The target is the bacterial small ribosomal subunit protein uS17.

Target sequence: MPKRILTGEVVSKSGSKTVKVKVTRRVPHPKYKKIVTLTKNYAAHDEKNQFNVGDKVRIQECRPLSATKRWEVLTAA

Starting nanobody, numbered sequentially rather than by an antibody scheme: QVQLVESGGGLVQAGGSLRLSCAASGFTEEIWQMAWYRQAPGKEREWVAAISMSGGSTKYADSVKGRFTISRDNAKNTVYLQMNSLKPEDTAVYYCYVYTERDYWGQGTQVTVSA

The predicted pose of the binder on its target:
Amino acid sequence: MPKRILTGEVVSKSGSKTVKVKVTRRVPHPKYKKIVTLTKNYAAHDEKNQFNVGDKVRIQECRPLSATKRWEVLTAA
Amino acid sequence: QVQLVESGGGLVQAGGSLRLSCAASGFTEEIWQMAWYRQAPGKEREWVAAISMSGGSTKYADSVKGRFTISRDNAKNTVYLQMNSLKPEDTAVYYCYVYTERDYWGQGTQVTVSA
Repeated sequence: MPKRILTGEVVSKSGSKTVKVKVTRRVPHPKYKKIVTLTKNYAAHDEKNQFNVGDKVRIQECRPLSATKRWEVLTAA
Repeated sequence: QVQLVESGGGLVQAGGSLRLSCAASGFTEEIWQMAWYRQAPGKEREWVAAISMSGGSTKYADSVKGRFTISRDNAKNTVYLQMNSLKPEDTAVYYCYVYTERDYWGQGTQVTVSA
């Protein structure tokens, strides 16, 4: 299975090596036939502490690093 | 046409200094971060330093903190790596990296630090 990649903005840092990434998508409202903006925050692992609040970042789905952390920042290998 | 042009590598004595440059041109997408990586013979490529395009904040690998400084020229999409107090262990090919929705790599510039 291909791992999903999302693009978003770091909105906070919490704990050691974790960033909260706000991902925005635009979807049609099922009832009103207009485009709405939806946001979701993802906890992603930043092993090397390479990102700060306000940075745009790619995150990739990964095997669970903890009970709640299933994403990691995607940078150069 | 995307281009990354690295320069400034060379041979230097331990304790010396070098300044690397990377000029980025031809990008049609927003650049989020520029960084330097390095690879010594027989080792994996490692991250060295990065600078955010959205506020100029900098980050460094522990092995280079206090010795290396990354900076940028806002007008030119150019980043610099000032390398001071060089050690033989800093010998590597240094790569410019541009972080956007995609990955972009320079061709590398050799830095050799003699004892």

All structures and outcomes here come from a prediction model, not from measurement, and real binding may differ.

## Candidate 1

The binder mutations S52Y and D103V together score below the starting design. In CDR2, S52 hydrogen-bonds to target D55, whereas tyrosine lies against target Q50, F51 and D55 and bonds to the Q50 backbone. In CDR3, valine cannot keep the salt bridge from D103 to target R58, and binder T100 also loses its backbone hydrogen bond to that arginine. The losses around R58 may outweigh the added packing.

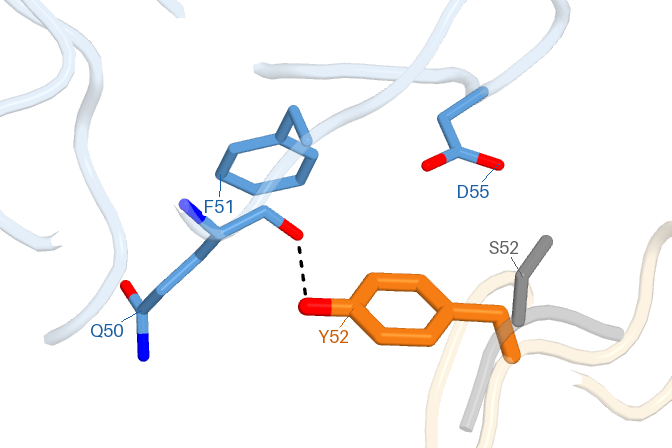
S52Y near target Q50, F51 and D55, with the old side chain gray, the new one orange and target residues blue. These views use one predicted model apiece and draw its polar contacts as dashes; the text goes by what most predictions agree on, which may be fewer bonds.

## Candidate 2

E30P, S54A and Y99F are predicted to be severely damaging, and the model cannot place the binder reliably. Proline removes the salt bridge from E30 in CDR1 to target K56, while binder S54 has little contact to lose. Y99 in CDR3 rests against target F51, V57, R58 and T75 and hydrogen-bonds to the backbone of R58 and L74. Phenylalanine keeps the ring but lacks the hydroxyl, so lost polar contacts at either 30 or 99 could be responsible.

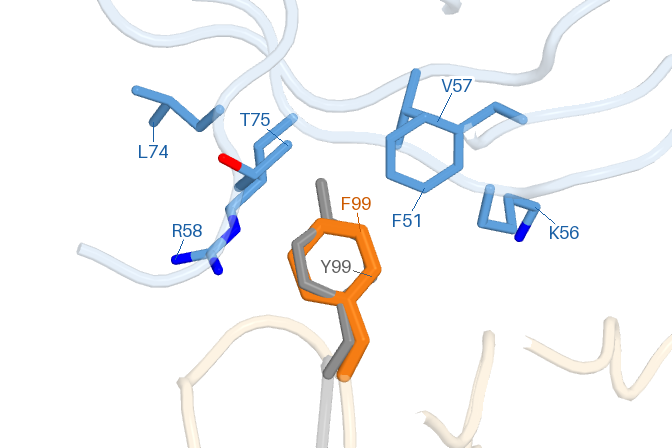
Y99F with target F51, K56, V57, R58, L74 and T75.

## Candidate 3

With S52T and Y99H, the binder scores far below the starting design. No dependable pose emerges. Threonine retains a hydroxyl that could serve target D55, making position 99 the likelier cause: histidine is shorter than tyrosine and may not reach the same backbone partners.

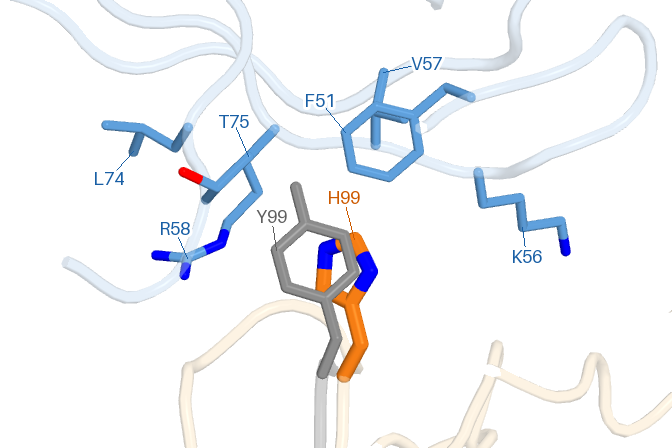
Y99H with target F51, V57, R58, L74 and T75.

## Candidate 4

S57N and R102Q are predicted to be tolerated, scoring about level with the starting design, and are not kept. Position 57 in CDR2 gives up its hydrogen bond to target N52, while CDR3 position 102 only grazes target R58 before and after. A new hydrogen bond from framework Y37 to the target A76 backbone may offset the loss.

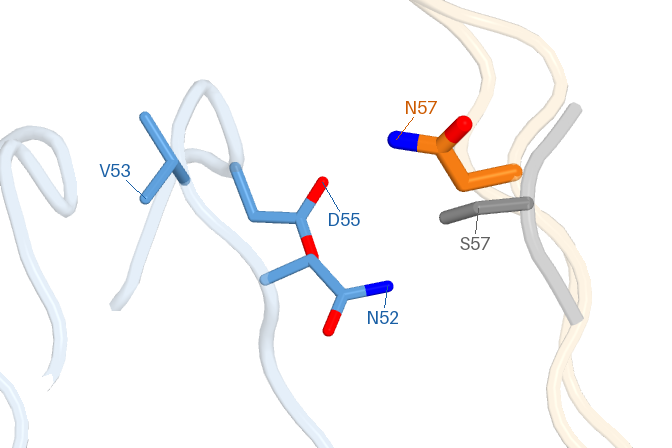
S57N beside target N52, V53 and D55.

## Candidate 5

Pairing S57T with Y99I drops the binder far below the starting design. Its placement becomes uncertain. Since binder position 57 has just lost its bond to target N52 at no net cost, suspicion falls on isoleucine, which offers neither the flat ring nor the hydroxyl of Y99.

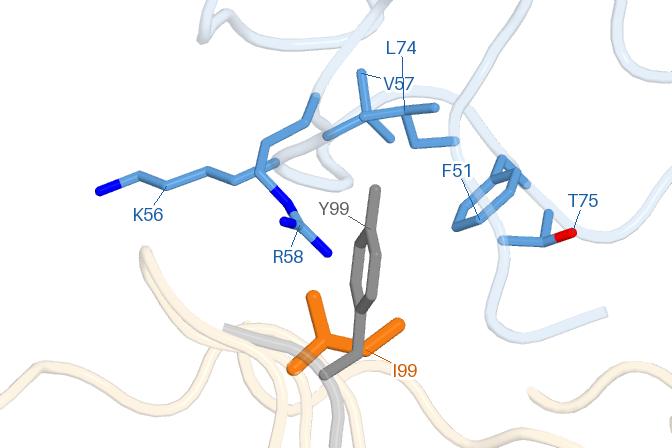
Y99I with target F51, V57, R58, L74 and T75.

## Candidate 6

The combination of S52R, K59N and Y99D is predicted to be heavily damaging. The model finds no convincing complex. Arginine replaces the small partner of target D55, and asparagine shortens a CDR2 lysine that contacts target Q50 and N52, though it removes a positive charge near target K13. Aspartate at 99 puts a charge where a ring meets target F51 and V57, which is plausibly costly, but the three effects cannot be separated.

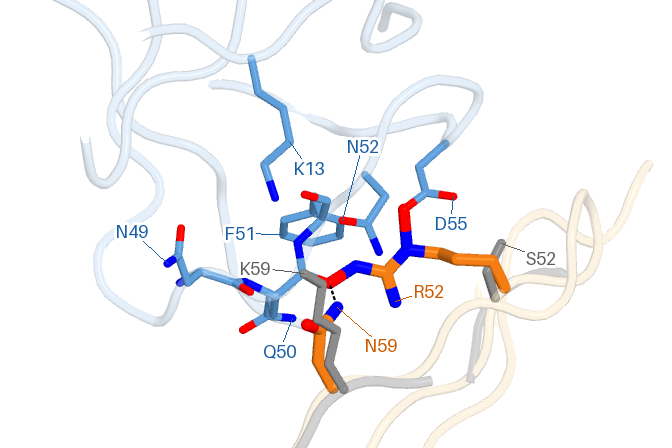
K59N and S52R near target K13, Q50, N52 and D55.

## Candidate 7

A binder carrying S54G and Y99P scores far below the starting design. It has no trustworthy pose. Binder S54 only brushes target G54 and D55, whereas proline at 99 removes the tyrosine side chain and constrains the CDR3 backbone. Added flexibility from glycine could also contribute.

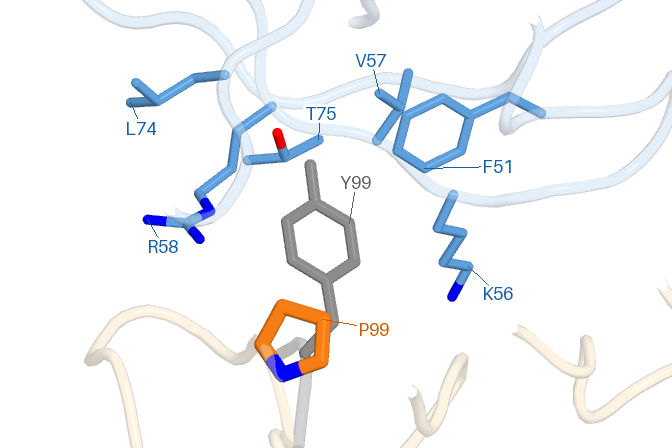
Y99P laid onto the earlier design's pose, with target F51, V57, R58, L74 and T75.

## Candidate 8

E30R and D103Y are predicted to do serious damage. The binder can no longer be positioned with confidence. Both mutations remove an acid that pairs with a basic residue, E30 with target K56 and D103 with target R58, and arginine may actively repel K56. This face of the target appears to favor complementary negative charges.

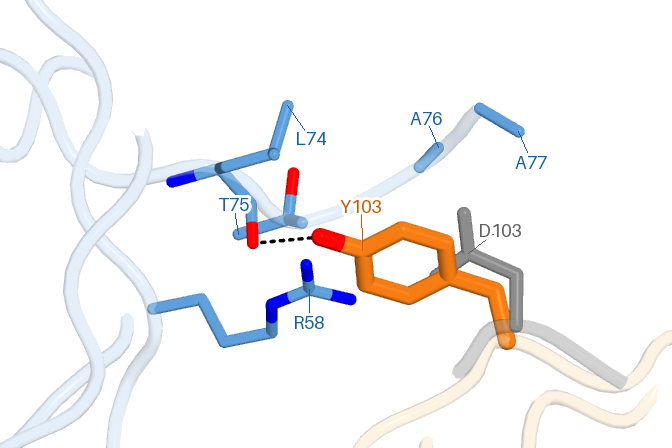
D103Y near target R58, L74, T75 and A76.

## Candidate 9

S52Y with Y99I scores far below the starting design. The binding mode is unresolved. Tyrosine at binder position 52 allowed a defined interface in candidate 1, while Y99I has now accompanied a collapse with two different partners. That points to the loss of Y99, although it is never mutated alone.

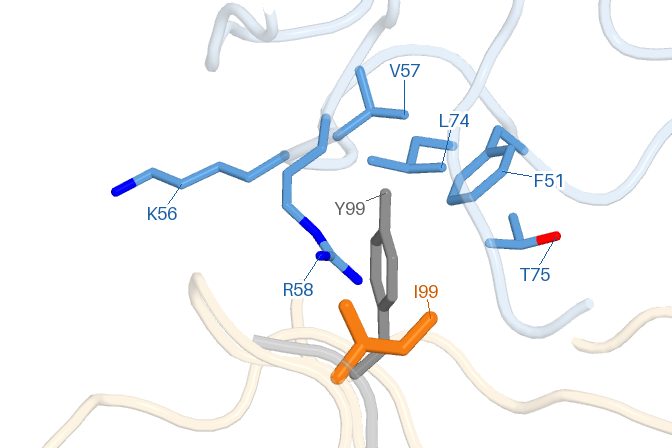
Y99I laid onto the earlier design's pose, with target F51, V57, R58, L74 and T75.

## Candidate 10

Three CDR2 mutations, S52T, G55S and S57W, are predicted to be advantageous and give the best design so far. Binder T52 keeps the hydrogen bond to target D55 and adds packing against it and target F51. Binder S55, replacing a glycine with no steady contact, bonds to D55 through both side chain and backbone. W57 trades serine's bond to target N52 for a broad contact across Q50, F51 and N52, plus a hydrogen bond to the N49 backbone.

Nearby, binder Q33 engages target Q50 and F51, binder S54 bonds to the target G54 backbone, and binder K59 no longer sits close to the like charge of target K13. Binder W32 loses contact with target R58, and K59 with target Q50. The gain probably reflects a fuller fit around this target loop, with no single mutation isolated.

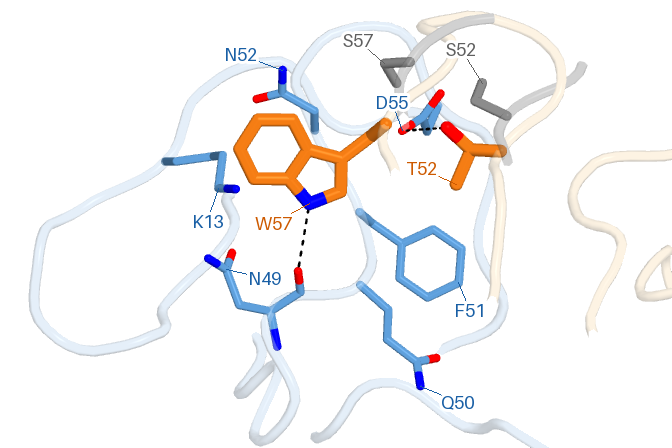
S57W and S52T with target N49, Q50, F51, N52 and D55.

## Candidate 11

Adding S54P and W57L to candidate 10 yields a design that scores below it. Neither new residue holds a steady contact. Proline cannot donate the hydrogen bond to target G54, and leucine gives up tryptophan's coverage of target N49 to N52. Binder T52 also loses target F51, and K59 is again close to target K13, suggesting that the new CDR2 fit has partly come undone.

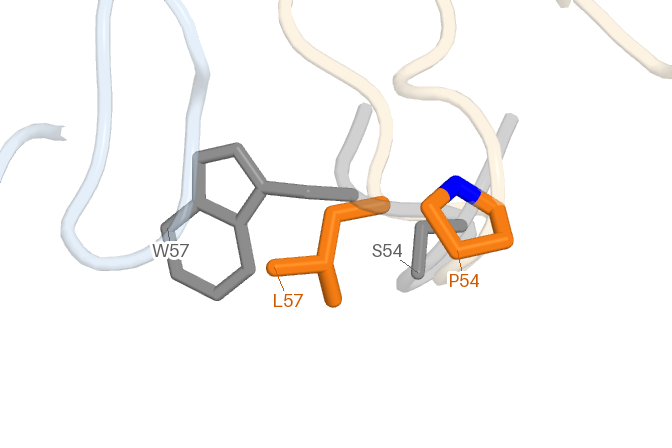
W57L and S54P, with the old binder laid onto the new pose and no target residue close enough to draw.

## Candidate 12

Y97M and D103R in CDR3 are predicted to be very damaging relative to candidate 10. No reliable arrangement remains. In that parent, Y97 hydrogen-bonds to target R58 and lies against A76, and methionine lacks its hydroxyl. Reversing the charge at 103 replaces the salt bridge to R58 with a likely repulsion.

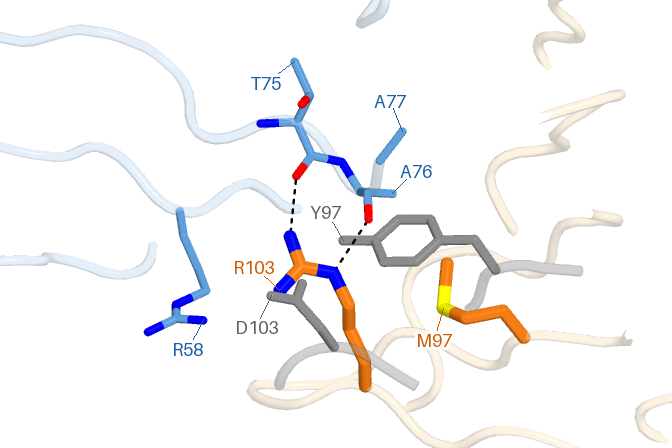
D103R and Y97M near target R58, T75, A76 and A77.

## Candidate 13

With S54D and K59I, the design falls far below candidate 10. The model does not settle on a pose. Aspartate replaces the serine bonded to target G54 and may be repelled by nearby target D55. Isoleucine puts a branched hydrophobic group where lysine meets the polar target N49. Either mismatch could matter.

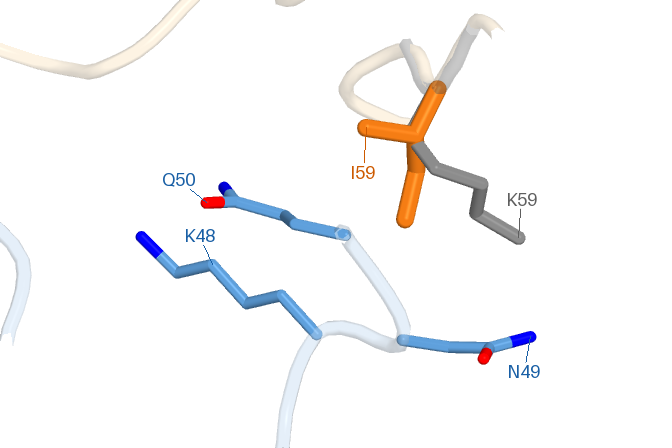
K59I laid onto the earlier design's pose, near target K48, N49 and Q50.

## Candidate 14

Q33R and Y97N score above candidate 10, and this becomes the best design so far. In CDR1, R33 preserves glutamine's hydrogen bond to target Q50 and its contact with F51, and the longer side chain also reaches T75. Binder K59 regains contact with target Q50. N97 loses the bond to target R58 and only skims A76, so tyrosine seems dispensable here, which makes D103R the stronger suspect in candidate 12.

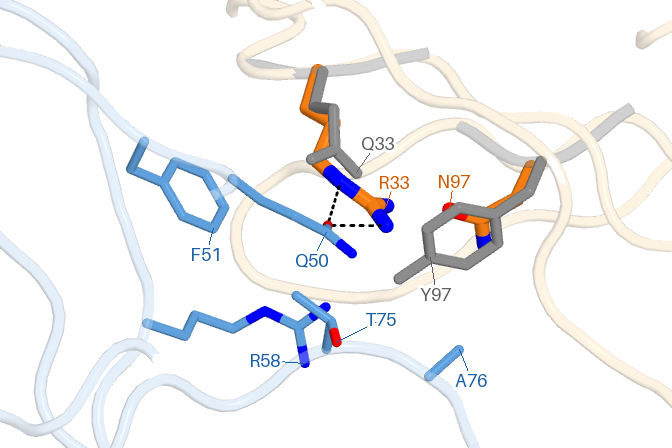
Q33R and Y97N with target Q50, F51, R58, T75 and A76.

## Candidate 15

Introducing R33S and S54P into candidate 14 is predicted to be strongly damaging. The binder's position becomes unreliable. Serine is probably too short to span target Q50, F51 and T75, and proline again removes the donor for target G54. Because S54P left a defined interface in candidate 11, losing the long side chain at 33 may be the larger problem.

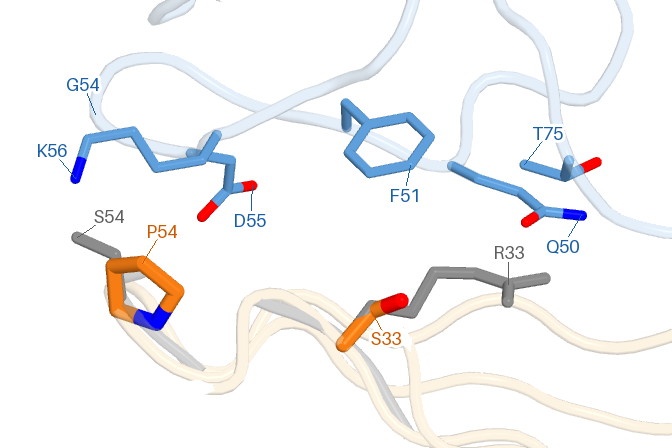
R33S and S54P laid onto the earlier design's pose, with target Q50, F51, G54, D55 and T75.

## Candidate 16

S54A and K59S lift the binder above candidate 14, making a new best design so far. Alanine gives up the hydrogen bond to target G54, and serine keeps contact with target Q50 but not N49. These reduced contacts do not explain the gain, though removing a lysine near target K13 and K48 might help. The result does suggest that the bond from binder position 54 is unnecessary, so the earlier proline and aspartate may have brought problems of their own.

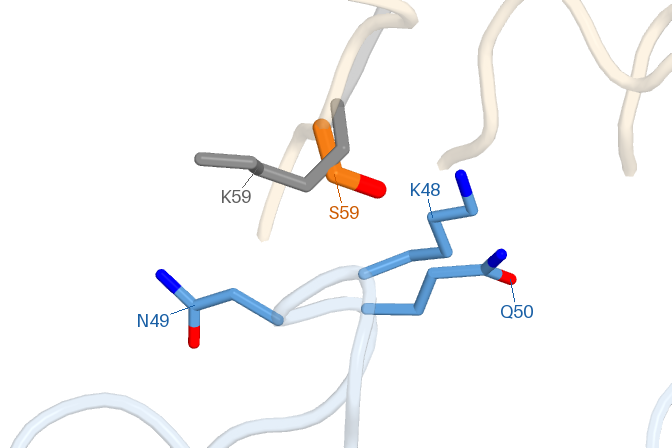
K59S beside target K48, N49 and Q50.

## Candidate 17

W32D together with S59H scores far below candidate 16. The predicted complex is no longer well defined. W32 in CDR1 covers target T7, K56 and V57, a surface that a small, charged aspartate is unlikely to fill. Histidine also adds bulk beside target Q50, so the cause remains shared or uncertain.

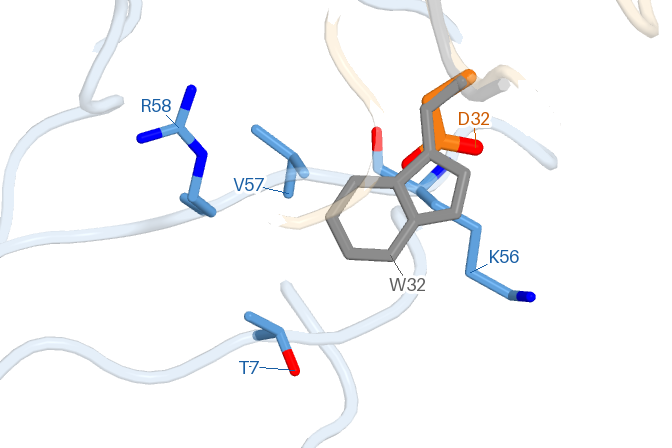
W32D laid onto the earlier design's pose, with target T7, K56, V57 and R58.

## The final design

Candidate 16 is the best overall, scoring far above the start with a confidently predicted interface. It carries Q33R, S52T, S54A, G55S, S57W, K59S and Y97N.

Final sequence: QVQLVESGGGLVQAGGSLRLSCAASGFTEEIWRMAWYRQAPGKEREWVAAITMASGWTSYADSVKGRFTISRDNAKNTVYLQMNSLKPEDTAVYYCNVYTERDYWGQGTQVTVSA

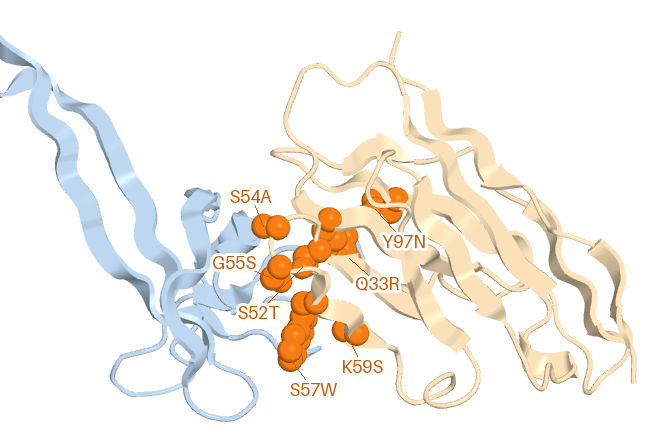
The final complex, with the target pale blue, the binder pale orange and side chains that differ from the start as orange spheres.

## What the predictions favor

Against the target's strands, the predictions favor tyrosine at binder position 99, contacting target F51, R58 and T75 and bonding to the backbone of R58 and L74. They also favor acids at 30 and 103 for target K56 and R58, and a large aromatic at 32 over target T7, K56 and V57.

Around target N49 to D55, the preferred binder has small hydroxyl side chains at 52 and 55 for D55, tryptophan at 57 across the loop, and a long polar residue such as arginine at 33. Small residues suit 54 and 59. Framework Y37 and W105 meet target A76, and W47 meets target K48 and Q50, but these positions are untested.

The changes to avoid are replacing Y99, removing or reversing the two acids, shrinking 32, 33 or 57, and placing proline or aspartate at 54. Every candidate combines mutations, so these preferences are inferences, with the most repeated support for keeping Y99.